Side-chain requirements of a minibinder against Dps

A protein surface that mixes charged and nonpolar groups poses a double problem: a binder must cover the nonpolar ones without leaving the charges stripped of water and unpaired. The site examined here, on the DNA starvation/stationary phase protection protein Dps from Flavobacteriaceae, was of this kind. Its helices displayed methionines and aromatic rings among acidic and basic side chains.

Target sequence: MAHYKSSIKIDNKDQLVNILNQQLADTIDLHSQVKQAHWNVKGPNFYALHEMFDEFASEILEFIDTIAERITALGGVAEGSLKAVSRKTRLKSNPDTFQIGASAVKELSLKYQQLGSSTREAIHASENLEDAATADLFTEVVRRLDKTLWMLEAHIQ

Starting sequence of the 64-residue, three-helix minibinder: SEAERREADRLFTEFFNALRGLSKRDRRAAYRRLAAELVAGPSSVNIGILRRQIAEVRRQIAAQ

Computed backbone of the complex, before any changes:
Amino acid sequence: MAHYKSSIKIDNKDQLVNILNQQLADTIDLHSQVKQAHWNVKGPNFYALHEMFDEFASEILEFIDTIAERITALGGVAEGSLKAVSRKTRLKSNPDTFQIGASAVKELSLKYQQLGSSTREAIHASENLEDAATADLFTEVVRRLDKTLWMLEAHIQ
Amino acid sequence: SEAERREADRLFTEFFNALRGLSKRDRRAAYRRLAAELVAGPSSVNIGILRRQIAEVRRQIAAQ
């Protein structure tokens, strides 16, 4: 039987956990902002946008779970509490107000662009730490974020 | 192109409105099928994927 060798050095594990916890915070914040838009969107195409945002939020929960479980698989602690996320997130906040549909779509597209960019940086950082599994995880997240961004951009006129 | 963008907007609106005829669980599944196909294929086939998935949702509603 072949012996499995860890390809991840102990020092790299701590750095990988830090990268993953930063992305976890940003991703949880995006989920919250998508739900905020879902609850408060108004105007033309209300129902389609209301349903679309709910489906986007459900998809983000998968990203959250995947990132958090990778953290614990590496021996870290997933830092997903509201206070931890509030301290760590790099996403900008919107005012808590009702949003006209085109405005909600535009705001979310900017947040998806931000998360997409930071997730791409996390791919490279994971590769530099010799963790192809974490890089692959972020690559899949990026592909799905890009698809959602395309849907959002289709609604911007 | 601008025409392609307008058609995509119309089809997304149509798709998400059509989901109203499905249960919550079935809406989730339908969205996931659409999203998976859009991720897997090149952008040039996205309009065709949307049309096919709208038709599939409507068939699913009719079979309830």
């Amino acid at each position: 039987m072949a012996h499995y060798k860890s390809s991840i050095k102990i020092d790299n594990k701590d750095q990988l956990v830090n990268i993953l916890n930063q992305q976890l915070a940003d991703t949880i914040d995006l989920h919250s902002q998508v739900k905020q838009a879902h609850w408060n969107v108004k105007g033309p195409n209300f129902y389609a946008l209301h349903e679309m945002f709910d489906e986007f939020a459900s998809e983000i929960l998968e990203f959250i779970d995947t990132i958090a479980e990778r953290i614990t698989a590496l021996g870290g602690v997933a830092e997903g509490s509201l206070k931890a996320v509030s301290r760590k997130t790099r996403l900008k906040s919107n005012p808590d107000t009702f949003q006209i549909g085109a405005s909600a779509v535009k705001e979310l597209s900017l947040k998806y662009q931000q998360l997409g960019s930071s997730t791409r940086e996390a791919i490279h950082a994971s590769e530099n730490l010799e963790d192809a599994a974490t890089a692959d995880l972020f690559t899949e997240v990026v592909r799905r974020l890009d698809k959602t961004l395309w849907m959002l951009e289709a609604h911007i006129q | 192109s601008e025409a392609e963008r307008r058609e995509a907007d119309r089809l997304f609106t149509e798709f998400f409105n059509a989901l109203r005829g499905l249960s919550k669980r079935d809406r989730r599944a339908a969205y996931r099928r659409l999203a998976a196909e859009l991720v897997a294929g090149p952008s040039s086939v996205n309009i065709g994927i949307l049309r096919r998935q709208i038709a599939e949702v409507r068939r699913q509603i009719a079979a309830q």

All structures and binding outcomes described here came from computation, and none was measured. At each step, one or more swaps were made in the parent sequence, meaning the best design up to that point, and the variant was compared with it. The parent sequence changed only where stated.

1. F16A was predicted to diminish binding sharply. In the parent sequence, F16 projected from the binder's first helix onto target A48, E51 and M52. The variant could not be placed reliably on the target, probably because a methyl group left most of the ring's space unfilled.

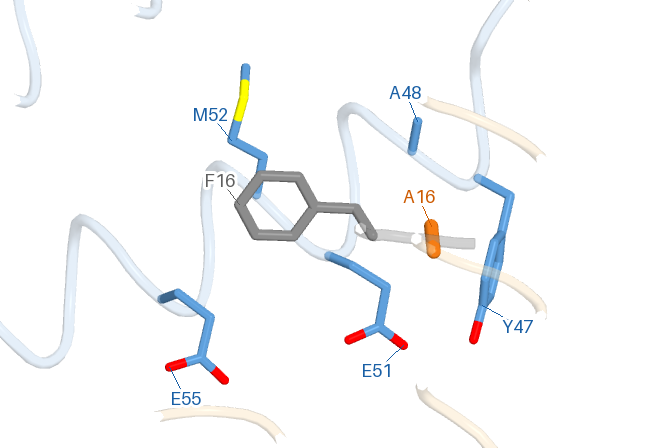
F16A beside target Y47, A48, E51, M52 and E55, with the old side chain in gray, the new one in orange and target residues in blue. These views use one predicted model apiece and draw its polar contacts as dashes; some don't hold up in repeat predictions, and the text doesn't count them.

2. F16M gave a far poorer predicted binder, again without a dependable model of the complex. Methionine preserved nonpolar character and much of the bulk, which suggested that the surface around target A48 and M52 also called for the shape or rigidity of a ring.

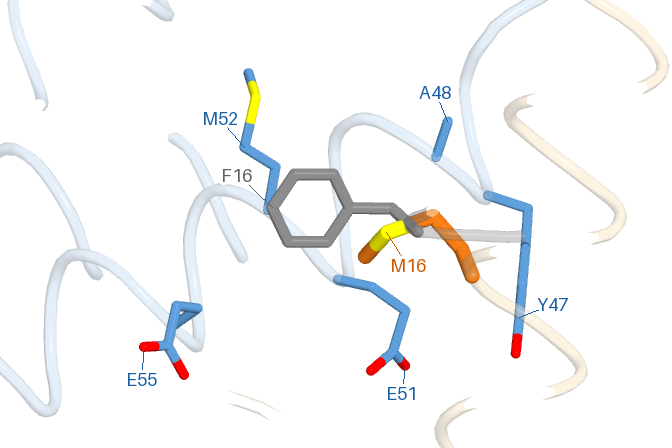
F16M near target A48, E51 and M52.

3. Y31H+R32G was predicted to be strongly deleterious. On the binder's second helix, Y31 had rested against target E55, F56 and M151 and hydrogen-bonded to E59, while binder R32 had bonded to target S58 and paired with E62. No convincing bound arrangement emerged. The smaller ring, the missing charge and glycine's tendency to loosen helices were all plausible causes.

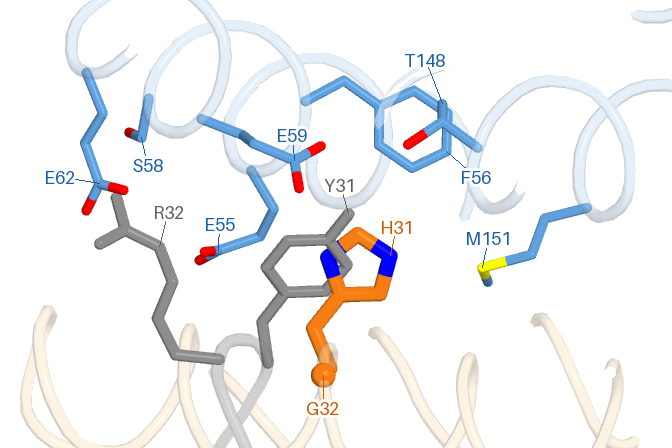
Y31H+R32G with target E55, F56, S58, E59, E62 and M151.

4. A35S+A36D was predicted to boost binding greatly and was carried forward. Both alanines, on the second helix, had made little or no contact. Binder S35 now hydrogen-bonded to target E59 and R144, and binder D36 formed a salt bridge with the same arginine. Supplying polar partners to these charges apparently outweighed a new approach of binder R32 to the like-charged R144, although neither swap could be credited alone.

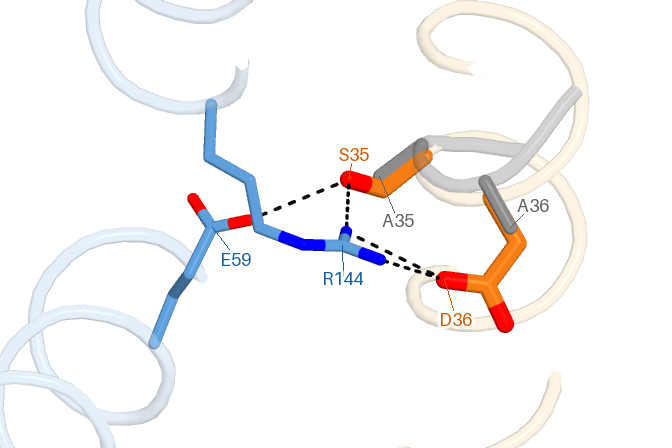
A35S+A36D facing target E59 and R144.

5. R20Y+Y31H produced a much poorer predicted binder. Binder Y20, on the first helix, kept the arginine's contact with target Y47, bonded to its backbone and reached E51. Binder H31 lay against target E55 and E59 but lacked the tyrosine's contacts with F56 and M151. Loss of that nonpolar packing was a likely cost, though R20Y may have contributed.

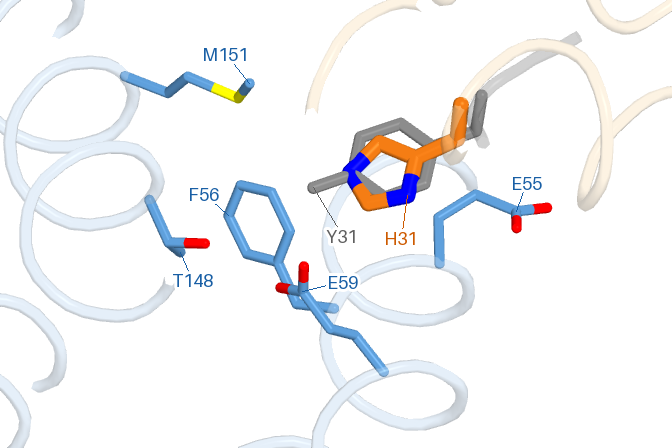
Y31H among target E55, F56, E59 and M151.

6. V39A was predicted to be highly deleterious. From the second helix, binder V39 had leaned on target R144 and K147, whereas alanine only grazed them and R143. Arginine and lysine carry hydrocarbon stems beneath their charged tips, and covering these seemed to require more than a methyl group.

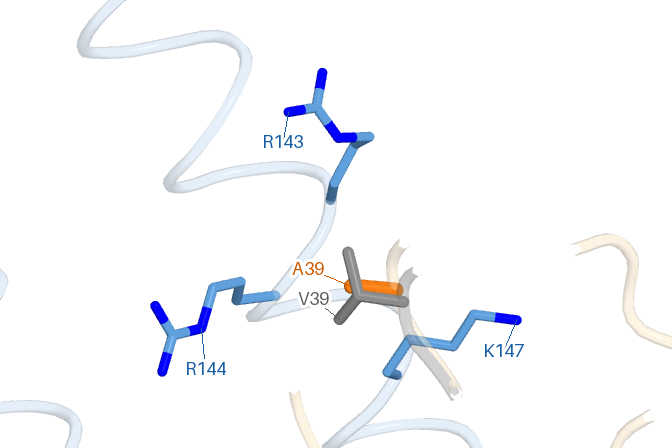
V39A opposite target R143, R144 and K147.

7. N17F+V39E markedly diminished predicted binding. Binder F17, on the first helix, settled against target Y47, which the asparagine had scarcely reached. Binder E39 exchanged the valine's packing for a salt bridge to target R143, and the bond from binder S35 to target E59 disappeared. Read alongside step 6, this hinted that an ion pair could not replace nonpolar contact at position 39, though the swaps were not separated.

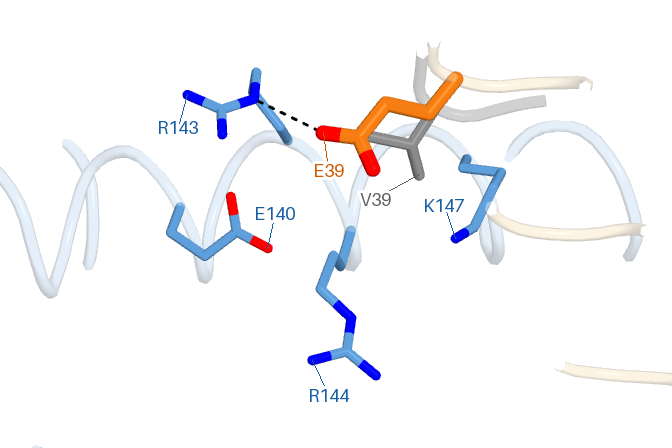
V39E with target E140, R143, R144 and K147.

8. D9Y was predicted to be beneficial and entered the parent sequence. On the first helix, binder D9 had touched target A154 and H155 and hydrogen-bonded to H155 and Q157. Tyrosine stayed against H155 and bonded to target N45 instead, while binder R5 and F12 gained contacts with target A154 and H155, respectively. A larger, uncharged side chain may have covered this edge without the cost of dehydrating a carboxylate.

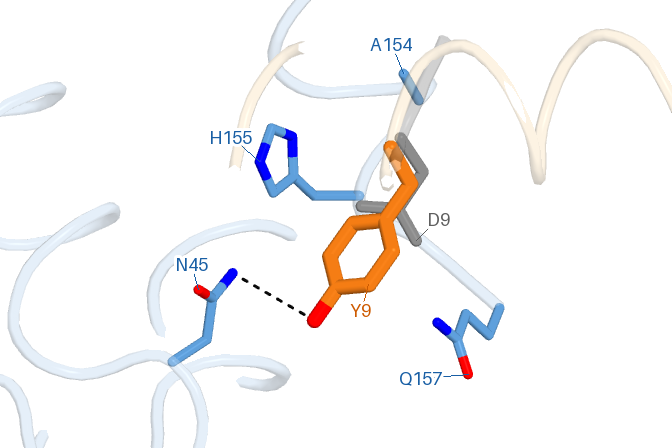
D9Y near target N45, A154, H155 and Q157.

9. F16M, now made in the updated parent sequence, was predicted to diminish binding severely. Methionine reached the same target residues as the ring, A48, E51 and M52. However, binder F12 lost target W150 and A154 and met M52 instead, suggesting that the ring at position 16 also kept neighbouring packing in register.

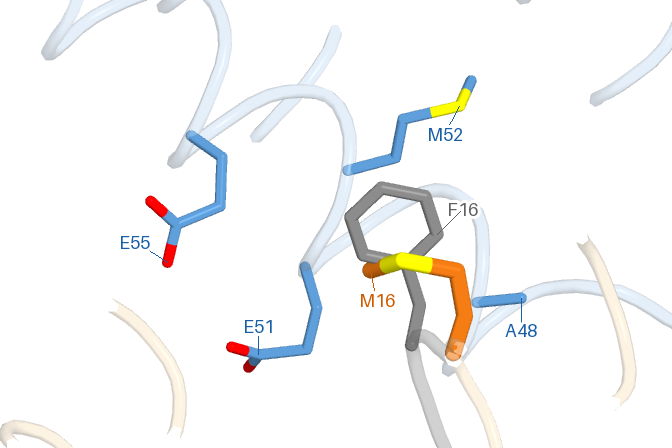
F16M beside target A48, E51, M52 and E55.

10. Y31N+L38W was a far poorer predicted binder, with no trustworthy placement on the target. Binder Y31 had covered target E55, F56 and M151 and, in this parent sequence, bonded to K147. Further along the second helix, binder L38 had lain on target K147 and W150. Asparagine may have left a gap, tryptophan may have crowded the interface, or both.

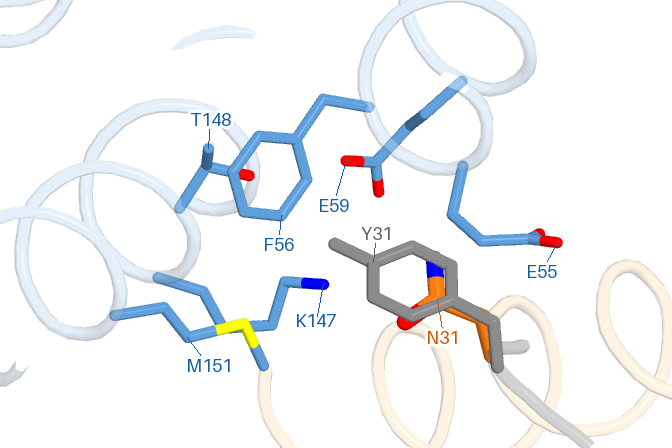
Y31N with target E55, F56, K147 and M151.

11. Y9L+Y31T was predicted to be severely deleterious, and its bound geometry was too uncertain to interpret. Leucine could not reproduce the hydrogen bond from binder Y9 to target N45. Threonine, short and branched, was unlikely to span target E55, F56 and M151 as binder Y31 had. This step alone could not apportion the loss.

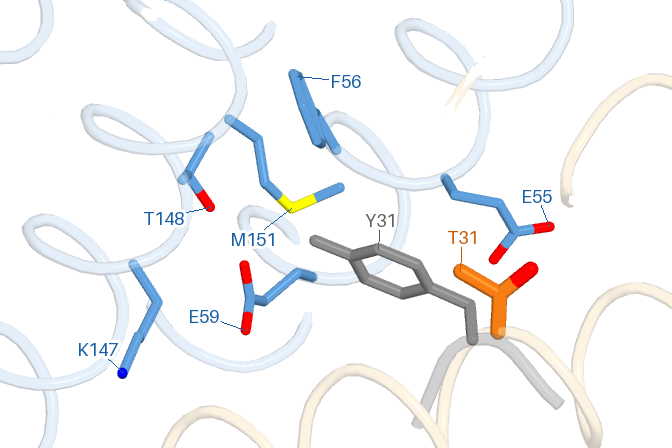
Y31T near target E55, F56, K147 and M151.

12. Y9L by itself was predicted to be neutral, and the parent sequence kept its tyrosine. Leucine preserved contact with target H155 without bonding to N45, so packing appeared to matter more than that bond. The result also pointed to Y31T as the main liability in step 11.

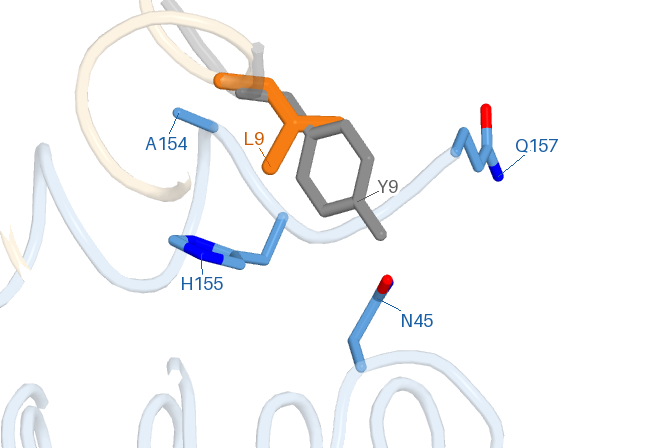
Y9L beside target N45, A154, H155 and Q157.

13. F16M+Y31F greatly diminished predicted binding. Binder M16 touched target E51 and M52 but no longer A48. Binder F31 retained the ring contacts with target E55, F56 and M151, while giving up the hydrogen bond to K147. Because F16M alone had been so costly, the value of the tyrosine hydroxyl remained unresolved.

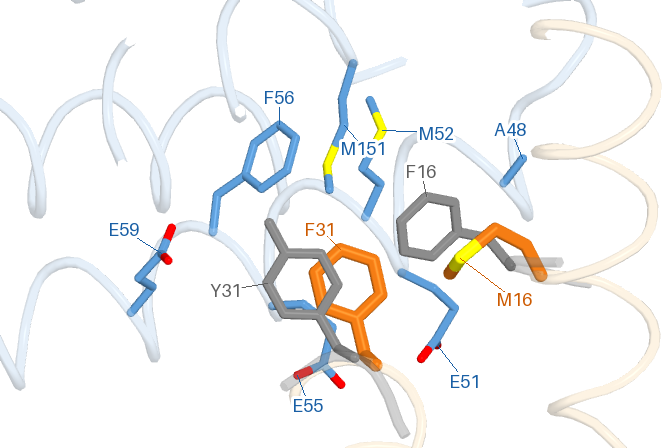
F16M+Y31F with target A48, E51, M52, E55, F56 and M151.

14. F12I+L38M gave a better predicted binder and became the parent sequence. On the first helix, binder I12 kept the phenylalanine's contacts with target W150, M151 and H155 but released A154. Binder M38 added target M151 to the leucine's partners, K147 and W150. Binder L50 also reached W150, and binder Y31 regained its bond to target E59. A compact branched residue and a flexible one may together have fitted this nonpolar patch more closely; their separate effects were unknown.

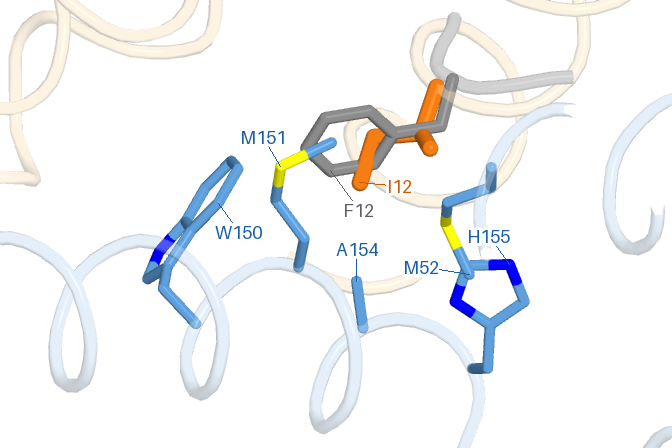
F12I among target M52, W150, M151, A154 and H155.

15. A8I+L50H was predicted to be deleterious. Binder I8, on the first helix, met target W150 as alanine had, but binder H50, on the third, only skimmed the ring on which leucine had rested. Binder Y31 also lost its bonds to target E59 and K147. Either added bulk or added polarity beside W150 could have disturbed the fit.

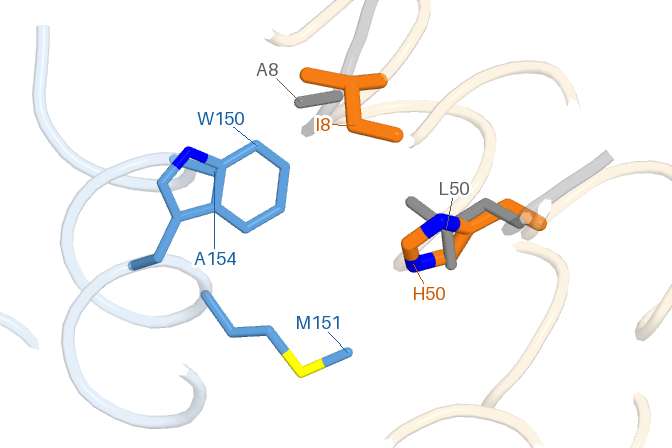
A8I+L50H around target W150, M151 and A154.

16. S35Q yielded a poorer predicted binder. Binder S35 had by now been hydrogen-bonding to target E59, R144 and K147. Glutamine kept E59 and reached target T148, but dropped both basic partners, and binder Y31 lost its bond to K147. The short serine probably fitted better between these charges.

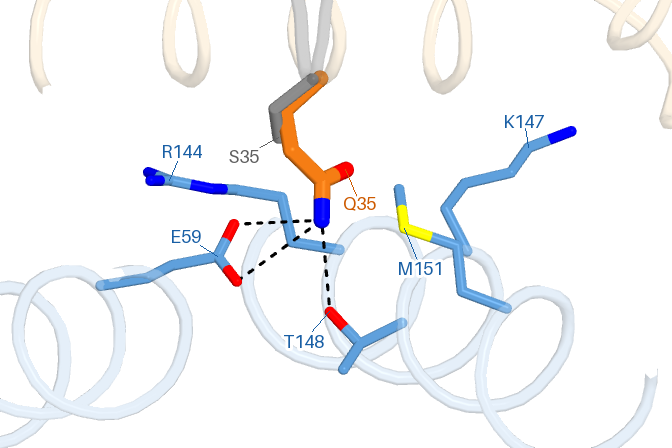
S35Q with target E59, R144, K147 and T148.

17. F16K was predicted to be strongly deleterious. Binder F16 had spanned target A48, E51, M52, E55 and M151, of which lysine retained only E51. The salt bridge from binder K24 to target D54 was also lost. Despite the nearby glutamates, a positive charge seemed no substitute for a ring covering the methionines.

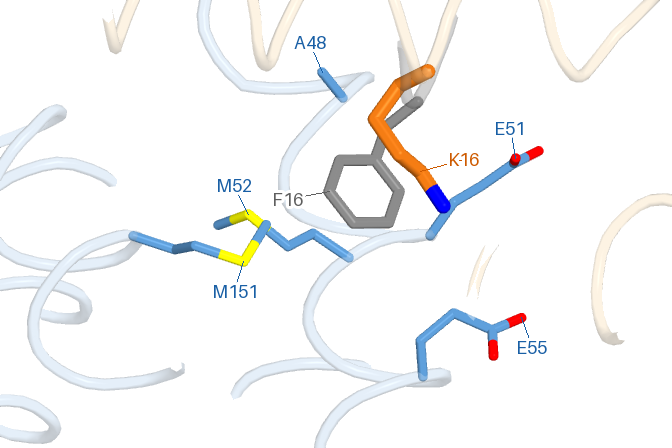
F16K facing target A48, E51, M52, E55 and M151.

18. N17L was predicted to be neutral and was not retained. Leucine lay against target Y47 and A48, which asparagine had hardly touched, and binder T13, L19 and R27 gained contacts too. The contacts did not explain why this extra packing brought no advantage.

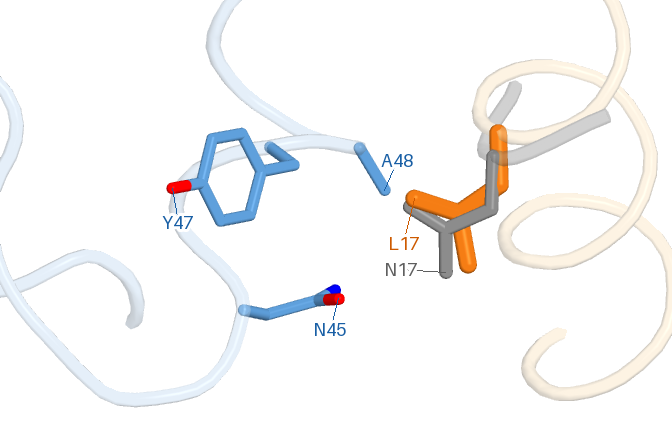
N17L near target N45, Y47 and A48.

The best design overall was the parent sequence established at step 14, carrying D9Y+F12I+A35S+A36D+L38M. It was a far better predicted binder than the starting sequence, and its interface was modelled with confidence.

Final sequence: SEAERREAYRLITEFFNALRGLSKRDRRAAYRRLSDEMVAGPSSVNIGILRRQIAEVRRQIAAQ

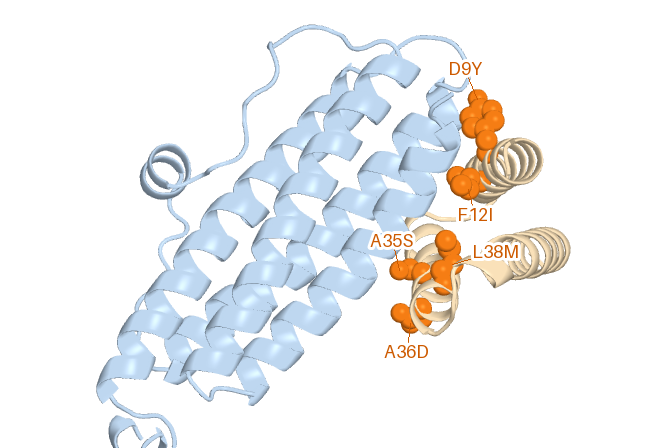
The final complex, with the target in pale blue, the binder in pale orange and the side chains that differ from the start as orange spheres.

Taken together, the predictions favored two aromatic anchors on the binder: phenylalanine at position 16 over target A48, E51 and M52, and tyrosine at position 31 against target E55 and F56. The evidence for the second was less direct, since it was only changed in paired swaps. Around target W150 and M151, they favored the nonpolar combination of binder I12, M38 and L50. Tyrosine or leucine at binder position 9 served about equally against target H155, and valine at binder position 39 suited the stems of target R143, R144 and K147.

Among polar contacts, the predictions favored binder S35 together with D36, a small hydroxyl and a carboxylate serving the target cluster of E59, R144 and K147. Binder K24, R27, R28 and R32 complemented the acidic target stretch of E51, D54, E55 and E62, although none was tested alone. The predictions argued against alanine, methionine or lysine at binder position 16, smaller polar residues at 31, a longer amide at 35 and loss of nonpolar bulk at 39.